Reading a designed interface on L antigen family member 3, one replacement at a time

The target is L antigen family member 3 from Flustrina, and the sequence used here may be only one domain of it. The binder is a designed miniprotein of 89 residues. Below are the two chains, followed by the site where they meet.

Target, L antigen family member 3: MSMDLTATSKPLLTANVCIPFFTDKDAEIAYNTLRVDKEPPRGGCVKTLSVEGKNLNISYTATDPKKLRVGINSFMDSLTLVIETIQMFGGSIDT

Binder, starting design: MKRRKLKMRIKRTLPGFDLSAQRFAFELLRELIGRYATSVDLYIEPNDDELVLQFSLEFEGDEEELEEIEEEVEEEIEEAVREYLRRRR

Backbone model:
Amino acid sequence: MSMDLTATSKPLLTANVCIPFFTDKDAEIAYNTLRVDKEPPRGGCVKTLSVEGKNLNISYTATDPKKLRVGINSFMDSLTLVIETIQMFGGSIDT
Amino acid sequence: MKRRKLKMRIKRTLPGFDLSAQRFAFELLRELIGRYATSVDLYIEPNDDELVLQFSLEFEGDEEELEEIEEEVEEEIEEAVREYLRRRR
């Protein structure tokens, strides 16, 4: 690997969040709800969602901490609302 | 001089299993990201009457920088948890 001396020292920033739900159905509901949001790729970060069993996994990568922070803030607000809704209604998103 | 990595693992157990505790964890994650951590992992584990938060953080720098970062992060997390518990009642 004798490449590019312009490989800058800017670190690739990562954030990973693992949220367990009570059932795999709840995790899937959250995944499907959150994935339909418009992607914030213009926010300068890459967001990846996945679900495995009862766990919702969210992964972010970016090279600019301000852009990463903006993307995380917006998504975390949405995630918090979804979690609250699911927990209040026992795995059903109503009303 | 020498560049190395600092890995911190912080585990806190909060009373209650409600949205207030989860929102606090997300806000704290946001603050830790802003301190130029190269990696931040947040694990939330509900356990009946408690909420267990596990943060795995990674920073990079020279020895002097990392010592300052470690102290500041630990103090910030401790202060944030203390303030959250105070507001909770």

The site on the target has two parts. One is a strand running from Leu13 to Pro20, mostly nonpolar but with Thr14 and Asn16 along it. The other is a helical surface that includes Leu68, Arg69, Ile72, Asn73, Met76, Leu79, Thr80, Ile83 and Glu84. The binder answers with two elements of its own. Its strand 2 lies along the target strand, with Thr38, Val40, Leu42 and Ile44 forming backbone-to-backbone hydrogen bonds to Thr14, Asn16 and Cys18. Its helix 1 supplies Leu19, Phe26, Leu29 and Arg30, and Ile33 follows in the loop after it.

Each mutant below is compared with the current lead, the best design so far, which at first is the starting design. The structures and the outcomes alike come from computation, and no experiment has yet tested any of them.

What is the expected affinity change for the L19Y, V40S variant, which alters the start of helix 1 and the middle of strand 2?

Prediction: A decrease, so the current lead stays. Leu19 rests against the target's Thr80 and Glu84, and Tyr19 does the same. Val40 bonds through its backbone to Thr14 and Asn16, and Ser40 keeps those bonds. The listed contacts therefore don't explain the loss, and the pair can't be separated here.

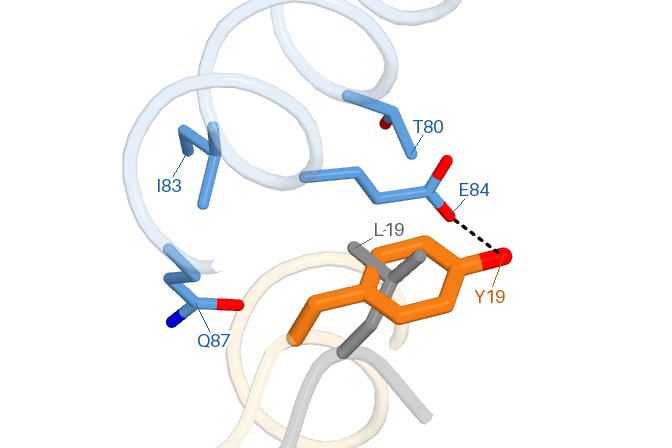
Close-up of L19Y, with the old side chain in gray, the new one in orange and the target's Thr80, Ile83, Glu84 and Gln87 in blue. Throughout, dashed lines are the polar contacts of just the one model drawn; only those that persist from model to model count as bonds in the text.

Is V40E an upgrade? This replacement puts an acidic side chain in the middle of strand 2.

Prediction: No, a large downgrade, and the current lead is unchanged. Val40 sits where the binder's backbone pairs with Thr14 and Asn16 of the target. With Glu40, the model no longer places this residue reliably. A likely reason is charge: the neighboring target strand offers no positively charged partner for the new carboxylate.

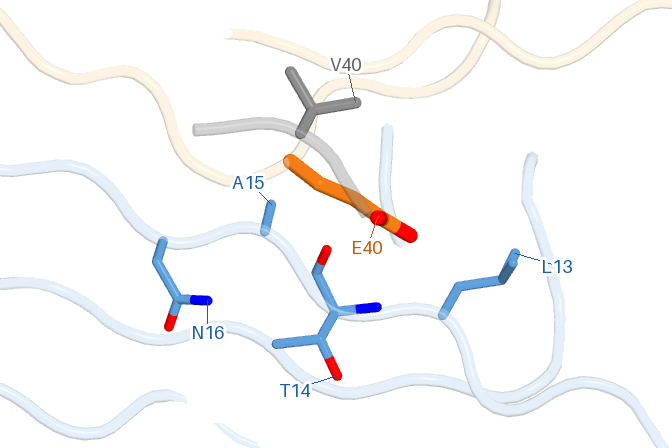
Close-up of V40E beside the target's Leu13, Thr14, Ala15 and Asn16.

I wonder if you could help me understand the effect of I44F, near the end of strand 2, on how well the binder recognises the target.

Prediction: Recognition suffers, and the current lead stays in place. Ile44 bonds through its backbone to Cys18 and rests its side chain on Pro20. Phe44 is still nonpolar, but its position in the model is uncertain. Its larger ring may simply not fit the space that isoleucine fills.

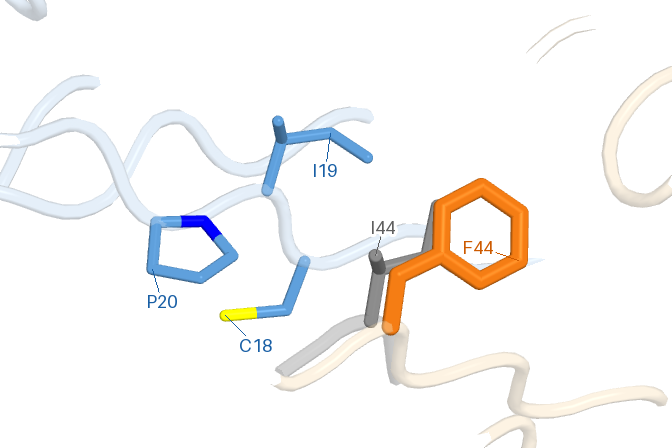
Close-up of I44F, laid onto the earlier design's pose, near the target's Cys18, Ile19 and Pro20.

Is the S39L, L42F variant predicted to bind the target more strongly? Both replacements fall in strand 2.

Prediction: No, it appears to bind more weakly, so the current lead is kept. Ser39 hydrogen-bonds to Thr14, while Leu42 pairs through its backbone with Asn16 and Cys18. Neither new residue settles into a dependable position. Leucine can't offer the hydroxyl that serine has, and phenylalanine is bulkier than leucine, so either change could contribute; this mutant doesn't say which matters more.

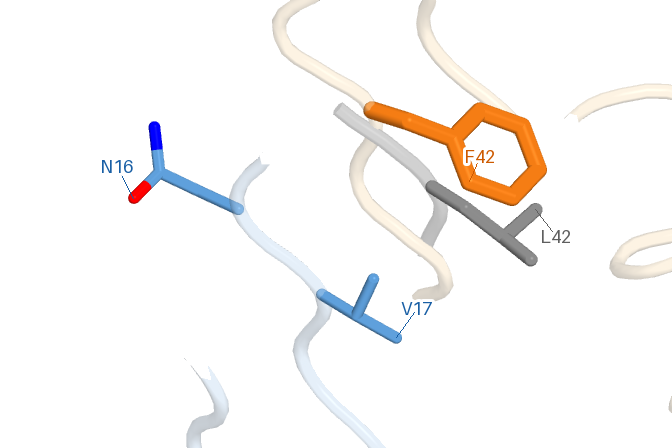
Close-up of L42F beside the target's Asn16 and Val17.

Should L42W be avoided? Here position 42 changes alone, to the largest of the natural side chains.

Prediction: Yes, binding drops sharply, and the current lead holds. Leu42 contributes backbone hydrogen bonds to Asn16 and Cys18 on the target. The model can't place Trp42 with any assurance, so what becomes of those bonds is unclear. Size is the probable problem, since tryptophan stays largely nonpolar but needs far more room.

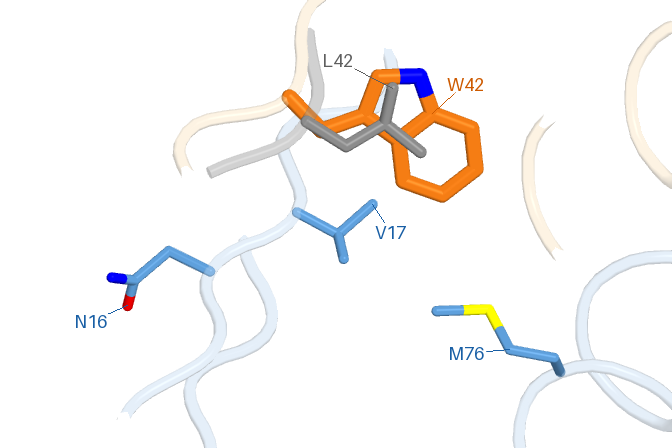
Close-up of L42W, laid onto the earlier design's pose, near the target's Asn16, Val17 and Met76.

What is the expected affinity change for the L19Q, Q22N variant, with both replacements in the first part of helix 1?

Prediction: A decrease, and the current lead is not replaced. Leu19 touches Thr80 and Glu84, whereas Gln19 keeps only Glu84. Gln22 has just a marginal contact with Ile83, and Asn22 sits more firmly against it. The gain at 22 doesn't make up for the overall loss. Swapping a nonpolar side chain for a polar one at 19 may be part of the cost, but the two changes arrive together.

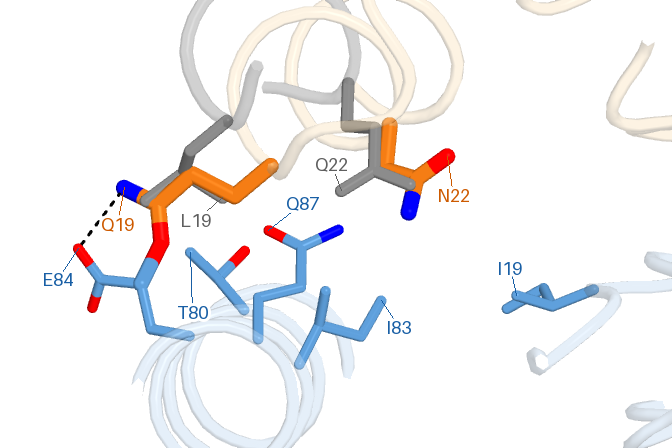
Close-up of L19Q and Q22N near the target's Ile19, Thr80, Ile83, Glu84 and Gln87.

Is R23E, Y36M an upgrade? The first replacement reverses a charge in helix 1, and the second lies in the loop before strand 2.

Prediction: No, more of a sidegrade, so the current lead carries on. Arg23 only grazes Thr80, while Glu23 comes near the target's Glu84, a like charge. Neither Tyr36 nor Met36 holds a steady contact. Like charges should repel, so any penalty is presumably small here or offset by the other replacement.

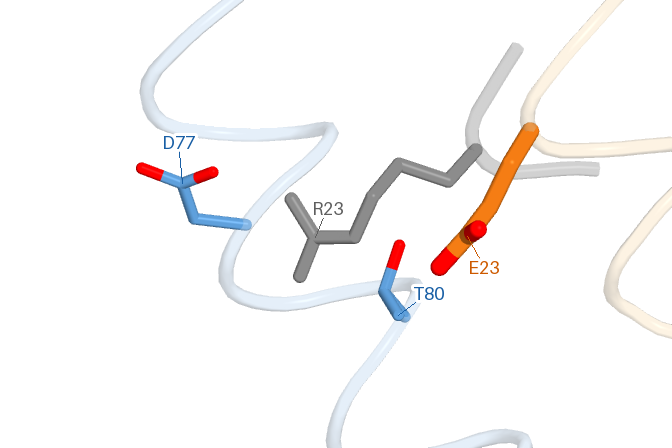
Close-up of R23E near the target's Asp77 and Thr80.

I wonder if you could help me understand the effect of R30D, in the second half of helix 1, on how well the binder recognises the target.

Prediction: Recognition suffers, and the current lead remains. Arg30 lies against Arg69 and Asn73 and hydrogen-bonds to Asn73. Asp30 keeps that hydrogen bond and gains a salt bridge with Arg69, but it no longer packs against Asn73. The binder also shifts, bringing Ile33 against Arg69. The new charge pairing apparently doesn't repay what the shorter side chain gives up.

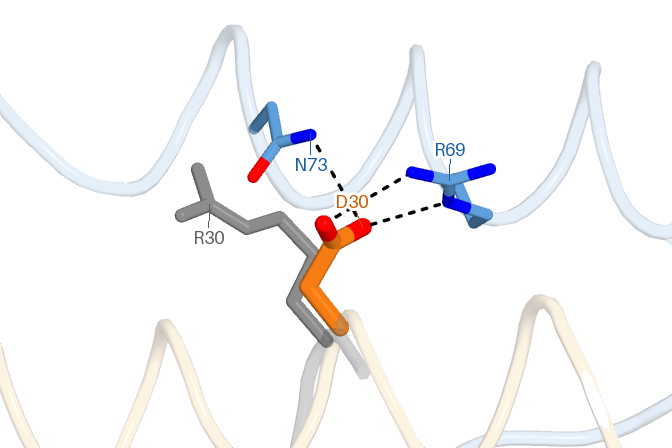
Close-up of R30D beside the target's Arg69 and Asn73.

Is the R30H variant predicted to bind the target more strongly? It tries a ring at the same helix position.

Prediction: No, it appears to bind more weakly, and the current lead stands. His30 packs on Arg69 and hydrogen-bonds to it, but both of arginine's contacts with Asn73 disappear. Like Asp30, histidine is shorter than arginine and loses packing on Asn73, which may be the shared weakness.

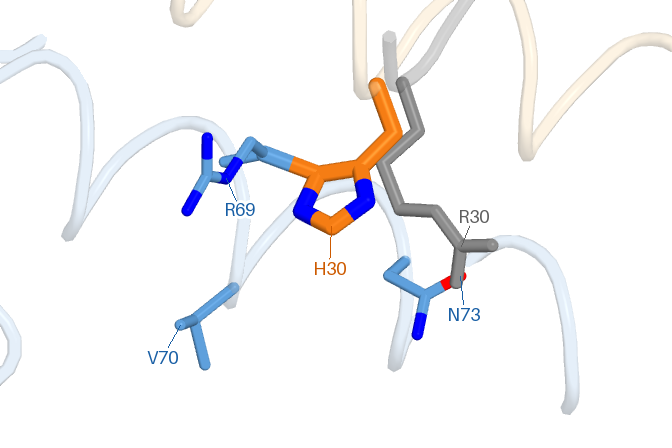
Close-up of R30H near the target's Arg69, Val70 and Asn73.

Should F26T, D41R be avoided? One replacement is in the middle of helix 1, the other in strand 2.

Prediction: Yes, binding drops a great deal, and the current lead is retained. Phe26 nestles among Ile19, Met76 and Leu79, a nonpolar patch, and Asp41 packs on and hydrogen-bonds to Asn16. Neither Thr26 nor Arg41 has a position the model is sure of. Threonine is smaller and more polar than this greasy patch would seem to favor, though the charge reversal at 41 could matter as much.

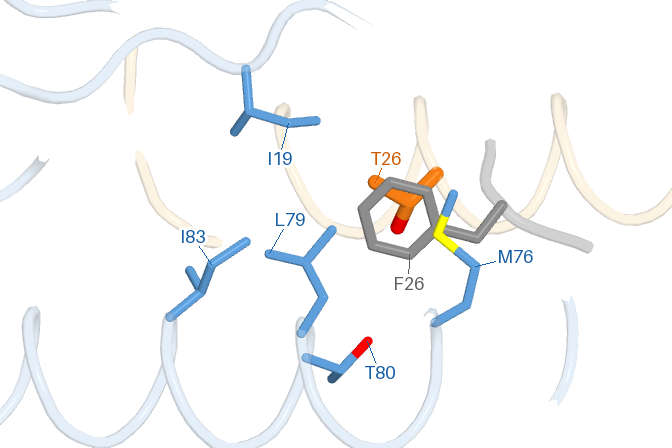
Close-up of F26T near the target's Ile19, Met76, Leu79, Thr80 and Ile83.

What is the expected affinity change for the L29F, A37F variant, which places one phenylalanine in helix 1 and another in the loop just before strand 2?

Prediction: An increase, and this mutant becomes the current lead. Leu29 touches only Val17, while Phe29 reaches Ala15, Asn16, Val17, Ile72 and Met76, spanning both the strand and the helical surface. At 37, both alanine and phenylalanine make no more than a marginal contact with Leu13. Phe26 also gains Ile83, and Ile33 gains Arg69. The larger nonpolar surface at 29 is the likeliest source of the gain, although A37F is never tested separately.

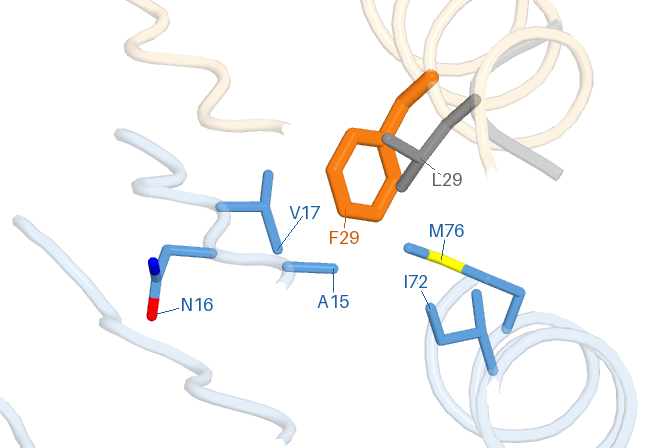
Close-up of L29F among the target's Ala15, Asn16, Val17, Ile72 and Met76.

Is L42V an upgrade? It returns to strand 2, this time with a smaller side chain.

Prediction: No, a steep downgrade, so the current lead with Phe29 and Phe37 continues. Leu42 again supplies backbone bonds to Asn16 and Cys18, and Val42 has no settled position in the model. Valine is nonpolar too, so greasiness alone isn't enough. Together with the tryptophan result, this suggests that position 42 is sensitive to size in both directions.

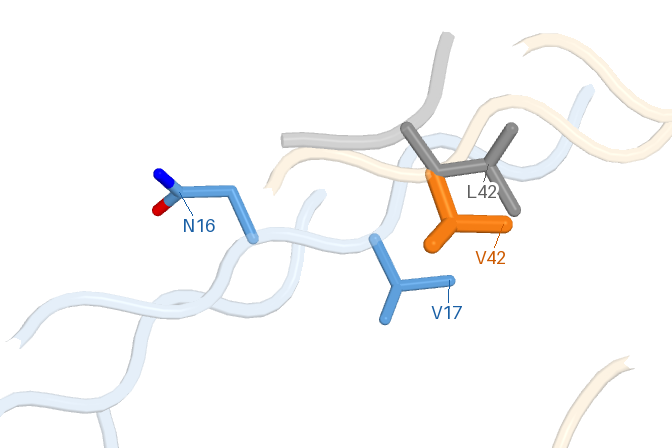
Close-up of L42V beside the target's Asn16 and Val17.

I wonder if you could help me understand the effect of F26L, in the middle of helix 1, on how well the binder recognises the target.

Prediction: Recognition improves, and the mutant takes over as the current lead. Phe26 touches Ile19, Met76, Leu79 and Ile83; Leu26 keeps all but Ile83. Meanwhile, the side chain of Gln22 gains a hydrogen bond to the backbone of Pro20. Leucine seems to be greasy enough for this patch while taking up less room than phenylalanine.

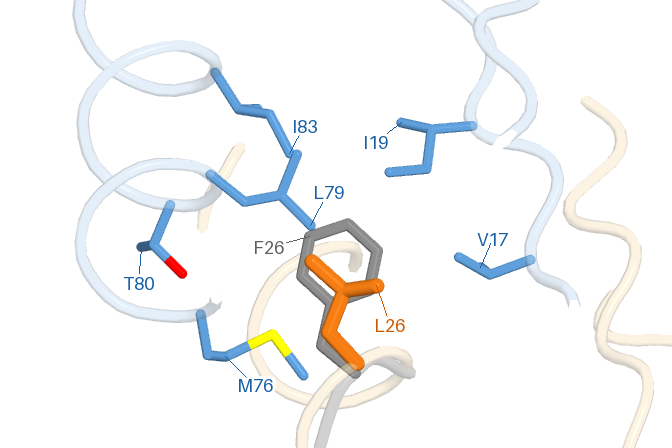
Close-up of F26L among the target's Val17, Ile19, Met76, Leu79, Thr80 and Ile83.

Is the L19A variant predicted to bind the target more strongly? It trims the side chain at the start of helix 1.

Prediction: Yes, it appears to bind more strongly, and it becomes the current lead. In the design it is built on, Leu19 rests on Ile83 and Glu84, and its backbone hydrogen-bonds to Gln87. Ala19 touches Glu84 and Gln87 instead, without that bond. The contacts don't clearly account for the gain. Perhaps a small side chain simply sits more comfortably at this spot.

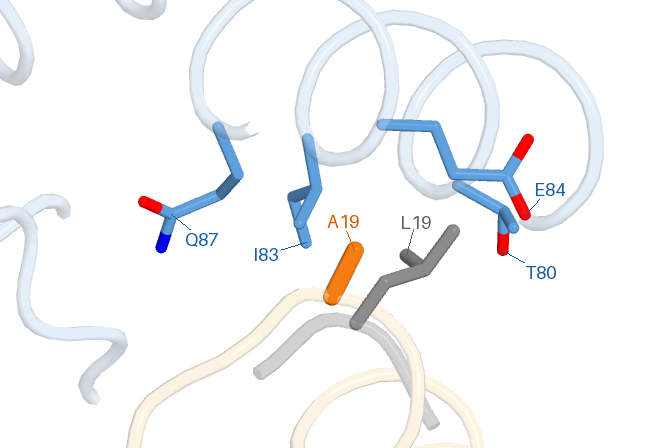
Close-up of L19A near the target's Thr80, Ile83, Glu84 and Gln87.

Should I33V be avoided? It shortens a nonpolar side chain in the loop after helix 1.

Prediction: Not necessarily; it's neutral, and the current lead keeps Ile33. Ile33 packs on Leu68, Arg69 and Ile72. Val33 holds on to Leu68 and Ile72, and its backbone hydrogen-bonds to Arg69 in place of the packing there. Nearby, Phe29 gains Ile72, while Ala19 trades packing on Gln87 for a backbone hydrogen bond to it. Both side chains are nonpolar and similar in size, which fits the small effect.

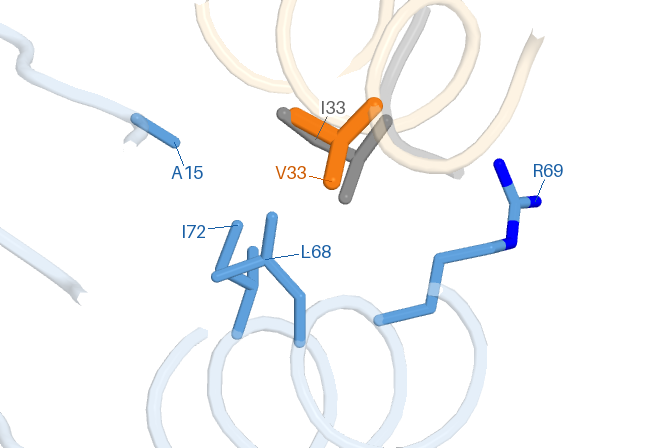
Close-up of I33V near the target's Ala15, Leu68, Arg69 and Ile72.

What is the expected affinity change for the R23K, G34A variant, with one replacement in helix 1 and one in the following loop?

Prediction: A decrease, and the current lead is kept. Arg23 now packs on Thr80 and forms a salt bridge with Glu84; Lys23 preserves both and adds packing on Glu84. Gly34 hydrogen-bonds through its backbone to Arg69, but Ala34 barely meets that residue. Asp41 gains a hydrogen bond to the backbone of Asn16, and Ala19 loses Gln87. The lost bond at 34 is a plausible cause, but the pair leaves it unproven.

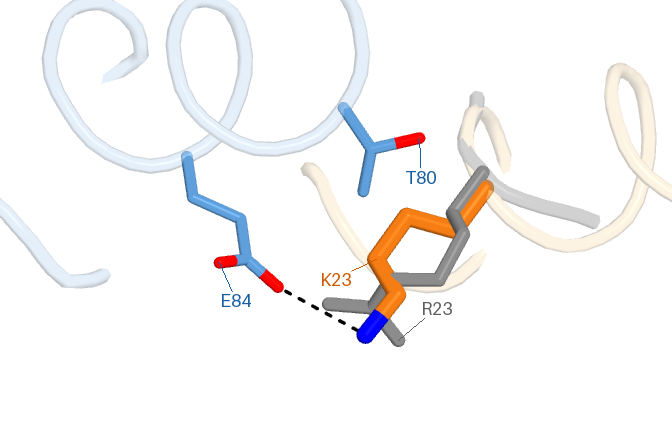
Close-up of R23K beside the target's Thr80 and Glu84.

The L19A mutant is therefore the overall best. It differs from the starting design by L19A, F26L, L29F and A37F, and it is predicted to bind far better.

Binder, final design: MKRRKLKMRIKRTLPGFDASAQRFALELFRELIGRYFTSVDLYIEPNDDELVLQFSLEFEGDEEELEEIEEEVEEEIEEAVREYLRRRR

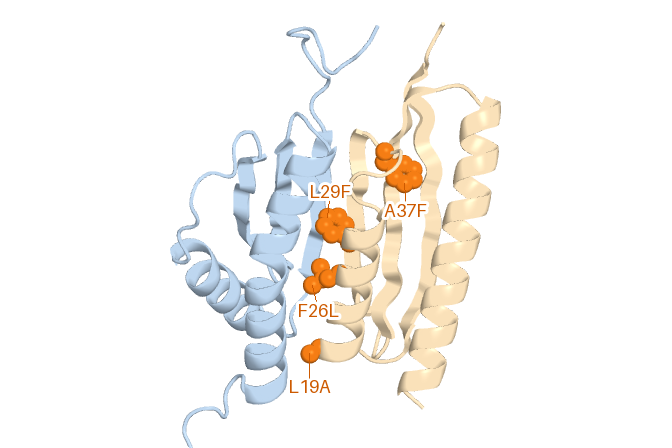
The whole final complex, with the target in pale blue, the binder in pale orange and the side chains that differ from the start shown as orange spheres.

What does this target want from a binder? The predictions favor a well-kept strand beside Leu13 to Pro20. Thr38, Val40, Leu42 and Ile44 carry its backbone bonds, and their side chains still matter: leucine is the best choice tried at 42, where both larger and smaller nonpolar residues fare worse, isoleucine beats phenylalanine at 44, and an acid at 40 is best avoided. Ser39 and Asp41 make polar contacts with Thr14 and Asn16 that look worth keeping, though their replacements were tested only in combination.

On the helix side, the predictions favor nonpolar side chains facing the greasy surface: leucine at 26, a broad aromatic at 29, and isoleucine or valine at 33. Arginine at 30 outdoes both shorter polar replacements. At 19, small alanine does better than leucine, while tyrosine and glutamine come out behind leucine only in paired mutants. Position 23 is less settled: arginine can pair with Glu84, yet reversing its charge was neutral in an earlier, paired mutant. Gly34 is a sensible residue to leave alone, with the same caution about pairs.